# Mutating a helical minibinder against an Enterococcus faecalis ASCH/PUA domain protein

A phenylalanine on a strand of the target presents its ring to two helices of an 81-residue minibinder. Beside it, a short loop leads back to the target's N-terminal helix, which offers more aromatic and aliphatic side chains. The target is an ASCH/PUA domain-containing protein from Enterococcus faecalis, and the sequence used may be one domain of it. Every structure and binding outcome here is a prediction, with no measurement behind it.

Target sequence: MEEYLRFFESLPRFHVLKIKPCYFNDVISGLKTFEIRKNDRNFQVGDILVLAEYDDFKFTYRMTLVRVVYLTSFEQKEGFCVLGIQLTKKIRKLDFIIFDEGSVYAEKII

Starting binder: MSKAKEQLRILKEILAKSSLSPAAIVVLAGHLNEARKEAKELIKEILKSKKKGSKEVKEKKEIVEEFYELNKKLYKRIESQ

The two are predicted to dock like this:
Amino acid sequence: MEEYLRFFESLPRFHVLKIKPCYFNDVISGLKTFEIRKNDRNFQVGDILVLAEYDDFKFTYRMTLVRVVYLTSFEQKEGFCVLGIQLTKKIRKLDFIIFDEGSVYAEKII
Amino acid sequence: MSKAKEQLRILKEILAKSSLSPAAIVVLAGHLNEARKEAKELIKEILKSKKKGSKEVKEKKEIVEEFYELNKKLYKRIESQ
């Protein structure tokens, strides 16, 4: 049982975060390797961010997965942190997505 | 226990699919967060139990083992897609 506990403790958590289209493009192109966010999720190194592209009014049906590889609050506003990220997934299309502020069921198009 | 069995059922259904759409990955991500939490809680209950050989402890162990196998496969699938 102790071995199973270590396994589950080692598993990353997933966090769904909104991202504007310009930053989304910068992330998937490899130009933007970081995110500055309020640390309201208790982010940990190793966690996965599900970056869901969102313009001012709606989700655009694109998302990507990035892994948190670095975390610091050095010189940040109170409650904010810098997340070093590495891209793990390419662009995906969705009809809609689930996000943590409400229940939105993501449906498979294909 | 019934919550854990429902989570196992959901994970098994997702694993049975030949591929995962991005939408399915988002749904799966939430279920994997819950499975991680449920599995850890069951393990803590097993380790604290004074009734080591009880039917209840045996059932919890079986559920933990199923979570372990399912999570290994599903995390690997997310990482590969």

At the start, binder helices 2 and 3 lie against target M1, Y4, L5, F7 and F8, then run past L11 and P12 to the strand phenylalanine, F14. All mutations are in the binder. Each mutant is built on, and compared with, the baseline, meaning the best design so far.

## A23T

A23T vs. the baseline: predicted binding is equivalent. On helix 2, A23 only grazes target L94 and A106. Threonine settles against target F96, while binder Y68 loses its contact with target F8. The gain and loss may offset each other, and the starting design remains the baseline.

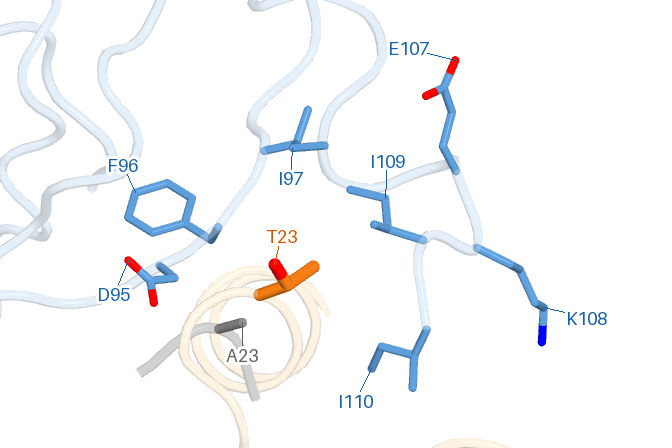
A23T near target F96, I97 and E107, with the old side chain gray, the new one orange and target residues blue. Each close-up shows one of several predicted models, with close polar atoms joined by dashes; some don't hold up in repeat predictions, and the text doesn't count them.

## A39M

Predicted binding with A39M worsens. Both side chains at this helix 2 position rest on target F8, but in the mutant binder K40 loses that ring, while binder V26 picks up target M63. Alanine already reaches F8, so the longer methionine may simply crowd its neighbors. A39 stays.

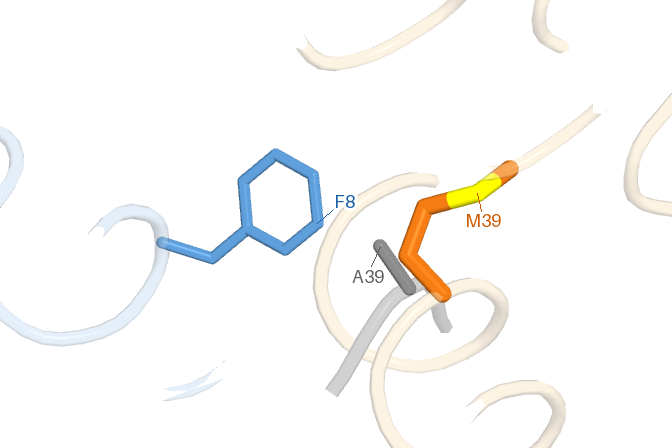
A39M beside target F8.

## V26A, A39V and I46Y

The V26A, A39V, I46Y mutant is expected to bind less avidly than the baseline. All three sit on helix 2. V26 skims target V50, M63 and I98, whereas alanine rests on V50. Positions 39 and 46 keep their target partners, F8 and M1. Binder P22 and I25 gain target L65, and I25 also meets F14, but binder N33 stops leaning on that ring. Extra bulk at 39 is again a plausible cost, though it is not isolated here. The set is dropped.

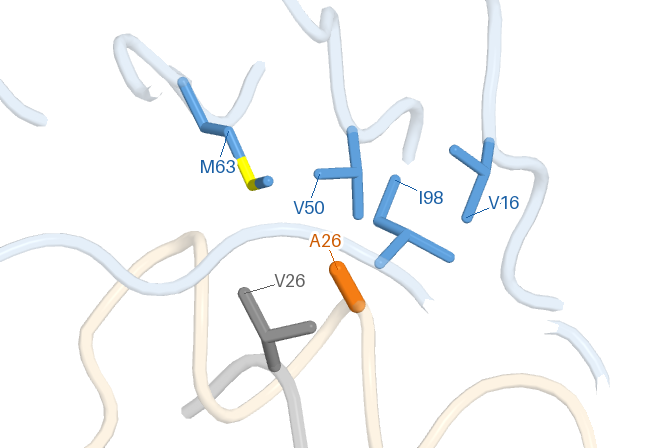
V26A among target V16, V50, M63 and I98.

## A29E, I46F and E79K

A29E, I46F and E79K vs. the baseline: far weaker in the prediction. In the baseline, A29 and I46 on helix 2 touch target F14 and M1 respectively, and E79 on helix 3 brushes target K89. The mutant cannot be placed reliably, so its contacts are unknown. Burying a carboxylate against F14 would be costly, but the other mutations may contribute. None is kept.

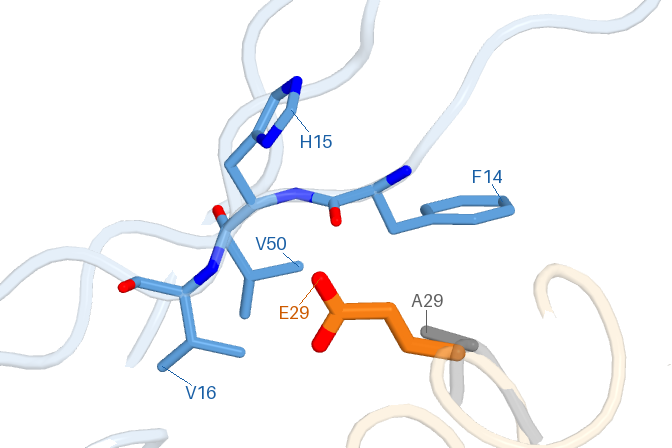
A29E near target F14, V16 and V50, with the mutant laid onto the earlier design's pose.

## F67V, K72S and Y75F

Computed binding with F67V, K72S and Y75F worsens sharply. Along baseline helix 3, F67 meets target F8 and K72 lies on target F7. Y75 covers target L11, P12 and F14 and hydrogen-bonds to the P12 backbone. No trustworthy arrangement emerges for the mutant. Shortening two side chains and removing the tyrosine hydroxyl could cost both packing and a polar anchor, in unknown proportion. The baseline stands.

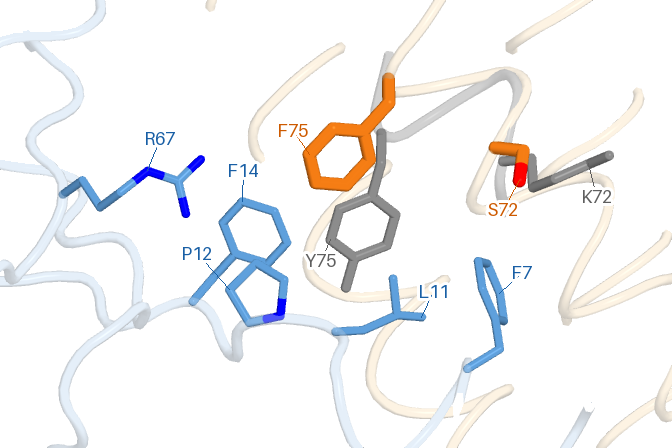
Y75F and K72S near target F7, L11, P12 and F14, with the mutant laid onto the earlier design's pose.

## A29W

The A29W mutant is predicted to bind less avidly than the baseline. Alanine touches target F14, while tryptophan spreads across P12, F14, I48 and L65. The binder shifts, its L32 and I78 come off F14, and its Y68 comes off target F8. The indole seems to act as a wedge, making its own contacts at the expense of both helices. Alanine is retained.

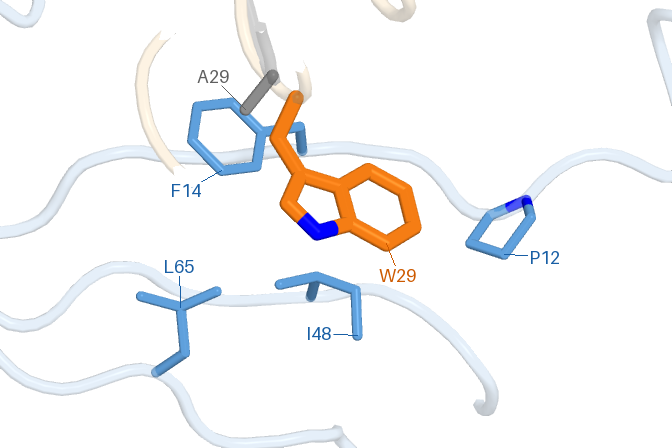
A29W with target P12, F14, I48 and L65.

## S19D, S21H and Y75I

S19D, S21H and Y75I vs. the baseline: predicted binding is much weaker. In the binder loop, position 19 has no lasting target contact either way, and H21 only brushes target I110. Isoleucine at 75 keeps target L11 but gives up P12, F14 and the backbone hydrogen bond. That loss is the likeliest cause, although effects on the loop cannot be excluded. The mutant is set aside.

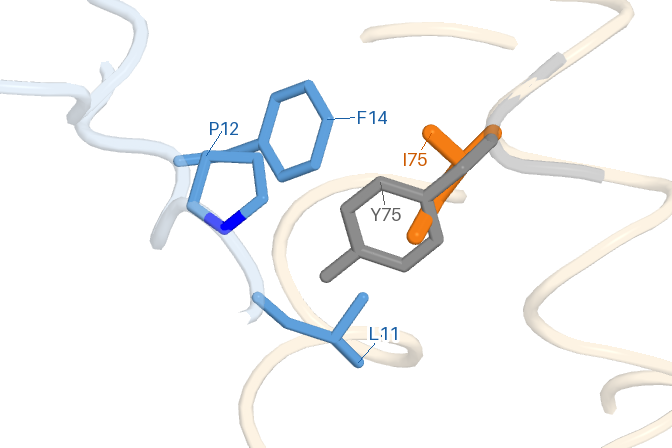
Y75I beside target L11, P12 and F14.

## S21Y, I43M and F67I

Modelled binding with S21Y, I43M and F67I worsens greatly. In the baseline, loop residue S21 makes no steady contact, I43 on helix 2 nests among target M1, Y4, L5 and F8, and F67 also touches F8. The mutant's placement is too uncertain to read. Reshaping two side chains around the same ring may spoil the fit to the target helix. Nothing carries forward.

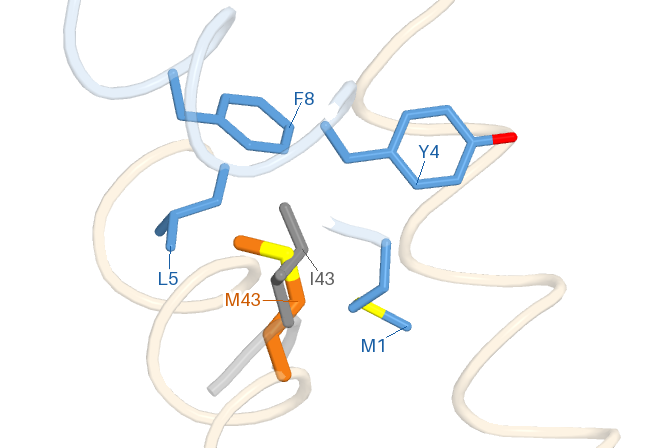
I43M with target M1, Y4, L5 and F8.

## A29F, L32M and Y75L

The A29F, L32M, Y75L mutant is expected to bind less tightly than the baseline. F29 adds target V50 and L65 to its F14 contact, and M32 on helix 2 keeps F14. L75 holds only target L11 and cannot make tyrosine's hydrogen bond. Binder Y68 and N71 lose target F8, and binder I78 loses F14. The pattern echoes both the wedge at 29 and the earlier loss at 75, without separating them. The baseline is unchanged.

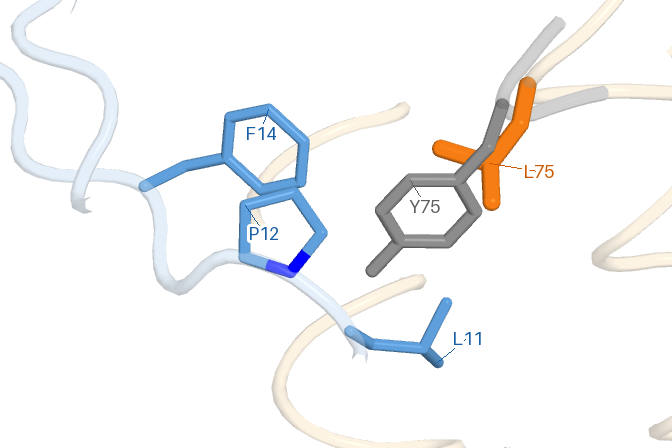
Y75L beside target L11, P12 and F14.

## A23R

A23R vs. the baseline: about equal by prediction. Alanine skims target L94 and A106, and arginine merely skims L94. The position appears peripheral enough to accept a long, charged side chain without benefit. A23 stays.

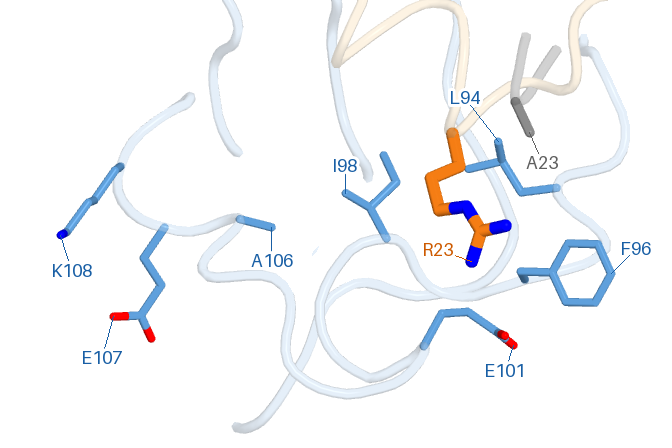
A23R near target L94, F96, A106 and E107.

## S21T, K40I and E79M

Predicted binding with S21T, K40I and E79M improves. T21, like serine, has no steady target partner. I40 on helix 2 keeps lysine's contacts with target L5, F8 and E9, now with a wholly nonpolar side chain. Where E79 grazed target K89, methionine lies against F14, I48, T88 and L94. The binder shifts, its P22 gains target Y61, and its R36 adds a hydrogen bond to the target E9 backbone.

A flexible, nonpolar side chain filling the largely hydrophobic patch beside F14 is an appealing explanation, but no mutant tests M79 alone. All three mutations enter the new baseline.

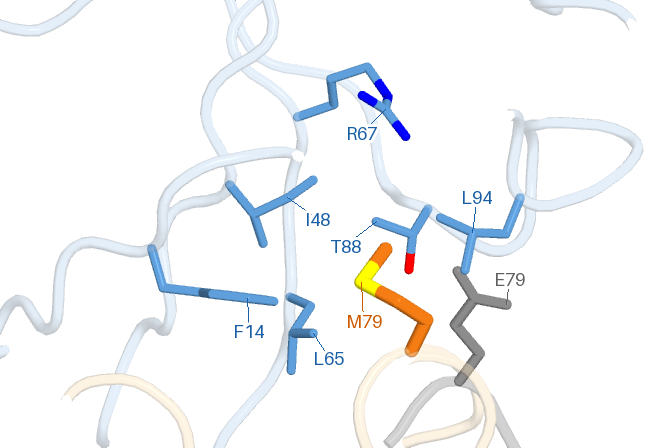
E79M among target F14, I48, T88 and L94, with the old binder laid onto the new pose.

## I25L, L47M and K76E

The I25L, L47M, K76E mutant is predicted to bind less avidly than the new baseline. On helix 2, position 25 keeps target M63, and position 47 keeps target M1 but loses E2. On helix 3, K76 lies against target F96, whereas glutamate finds no stable partner. As the pose shifts, binder P22 and V26 gain M63, binder N33 gains target R13, and binder M79 loses target T88. The charge reversal at 76 is a reasonable but unproven suspect. The set is dropped.

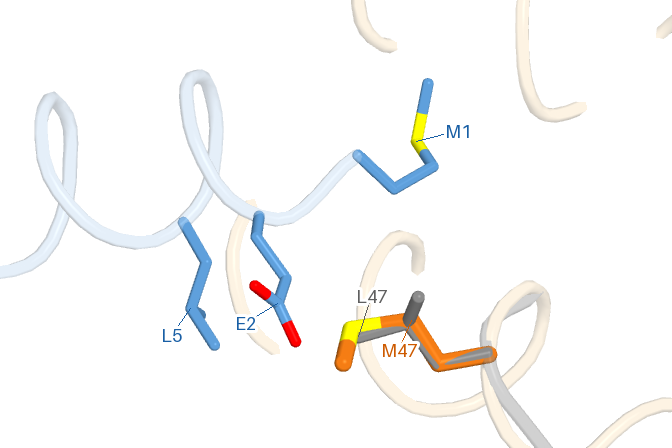
L47M near target M1, E2 and L5, with the old binder laid onto the new pose.

## R36Y

R36Y vs. the baseline: computed binding is far weaker. From helix 2, R36 hydrogen-bonds to the backbone of target F8, E9 and L11, while lying against the like-charged target R13. Tyrosine touches F8 and R13 and hydrogen-bonds to R13, but the backbone bonds vanish. The binder moves: its N33 no longer rests on target F14, its N71 loses F8, and its P22 trades target Y61 for M63. Carbonyls at the end of the target helix probably suit a flexible, positive donor better than a rigid ring. Tyrosine is not kept.

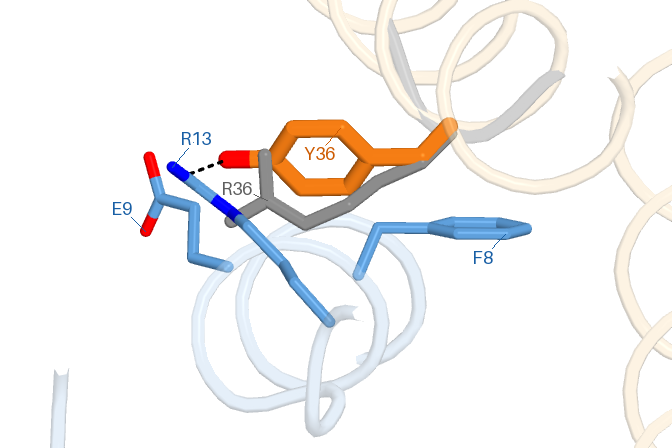
R36Y with target F8, E9 and R13, the old binder laid onto the new pose.

## A29Y, L47R and N71W

Predicted binding with A29Y, L47R and N71W falls steeply. Y29 extends beyond target F14 to V16 and V50. R47 gives up target M1, forms a salt bridge with E2 and touches L5. W71 on helix 3 keeps target F7 and L11 but loses F8. The pose shifts, taking binder L32 off F14 and binder R36 away from target R13. Bulky rings may be prying the interface apart, and the salt bridge does not rescue the combination. The baseline stands.

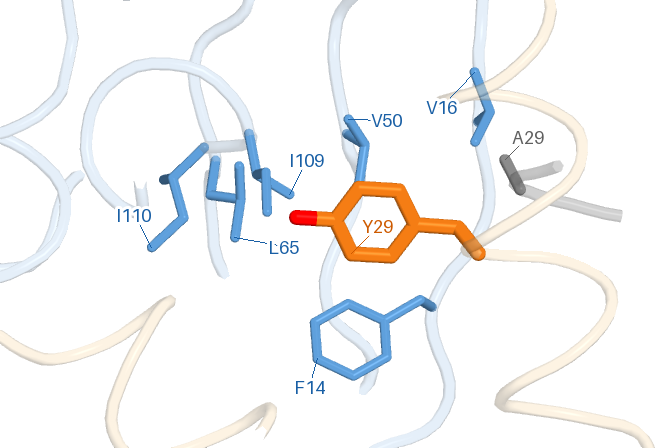
A29Y among target F14, V16, V50 and L65.

## R36K

The R36K mutant is expected to bind more avidly than the baseline. Lysine keeps the hydrogen bond to the target L11 backbone, loses those to F8 and E9, and no longer sits against target R13. Relief of charge repulsion, with a backbone anchor preserved, may outweigh the lost bonds. This also fits tyrosine, which removes the repulsion but loses the anchor. R36K joins the baseline.

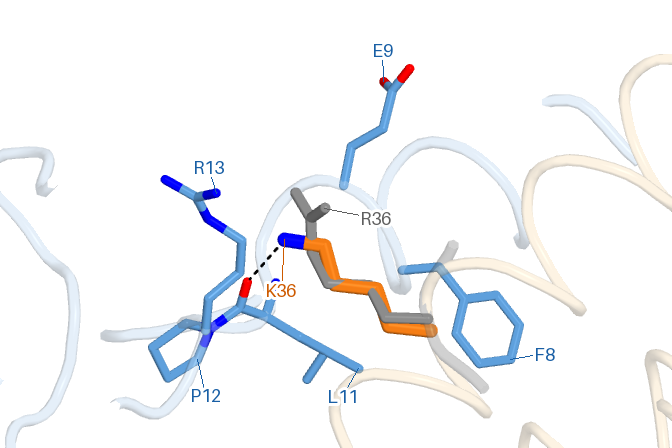
R36K with target F8, E9, L11, P12 and R13.

## I43V

I43V vs. the baseline: equivalent in the prediction. The shorter valine keeps target M1, L5 and F8 but no longer reaches Y4. Binder K36 gains target E9, binder K44 gains L5, and binder V64 trades M1 for F8, while binder Y68 and N71 lose F8. Repacking seems to absorb the small trim. The baseline keeps I43.

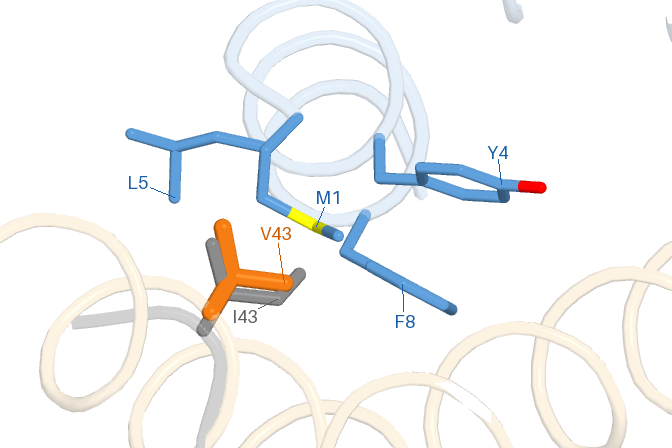
I43V with target M1, Y4, L5 and F8.

## A23T, V27I and L47M

Modelled binding with A23T, V27I and L47M holds. These helix 2 mutations leave the contacts as they are: position 23 skims target F59 and Y61, position 27 has no lasting partner, and position 47 rests on target M1. Methionine appears tolerable at 47, which hints that I25L or K76E lies behind the earlier decline, although the baseline differs. None is adopted.

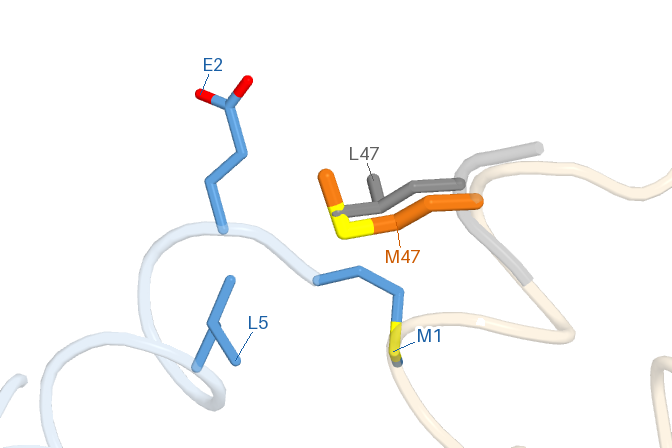
L47M near target M1, E2 and L5.

## The resulting design

The best design overall carries S21T, R36K, K40I and E79M. It is predicted to bind far better than the start, and its interface is modelled with confidence.

Final binder: MSKAKEQLRILKEILAKSSLTPAAIVVLAGHLNEAKKEAIELIKEILKSKKKGSKEVKEKKEIVEEFYELNKKLYKRIMSQ

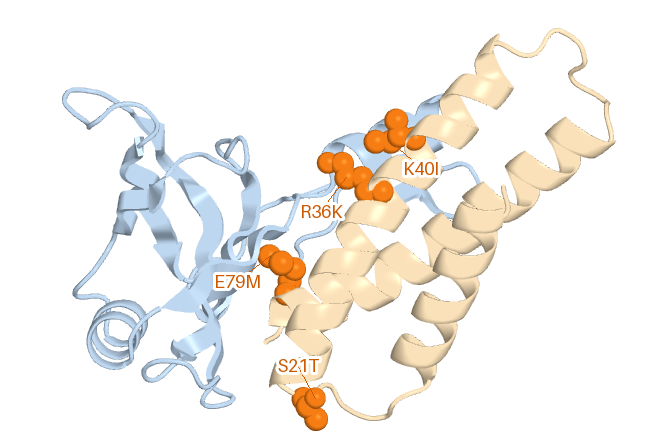
The whole final complex, with the target pale blue, the binder pale orange and side chains that differ from the start as orange spheres.

## What this target wants from a binder

The predictions favor close, mostly nonpolar packing around two target rings. Target F8 and its helix take a small A39, aliphatic I40 and I43, aromatic F67 and Y68, and a compact N71 from the binder. Target F14 is enclosed by binder A29, L32, N33, Y75, I78 and M79. Support for I40 and M79 comes jointly, from a mutant that also carries S21T.

The favored polar anchors mostly address the target's backbone: binder N33 to F14, Y75 to P12, K36 to L11 and, in the final model, Y68 to F99. At 36, lysine is preferred to arginine and strongly to tyrosine. Binder K76 also forms a salt bridge with target E107 in that model.

The predictions disfavor enlarging binder A29 or A39, and every mutant that replaces Y75 or F67 fares worse, though always alongside other mutations. Position 23 is permissive, and conservative changes at 27, 43 and 47 can be tolerated. A larger side chain that gains contacts of its own is a poor trade in these models when it lifts its neighbors off target F8 or F14.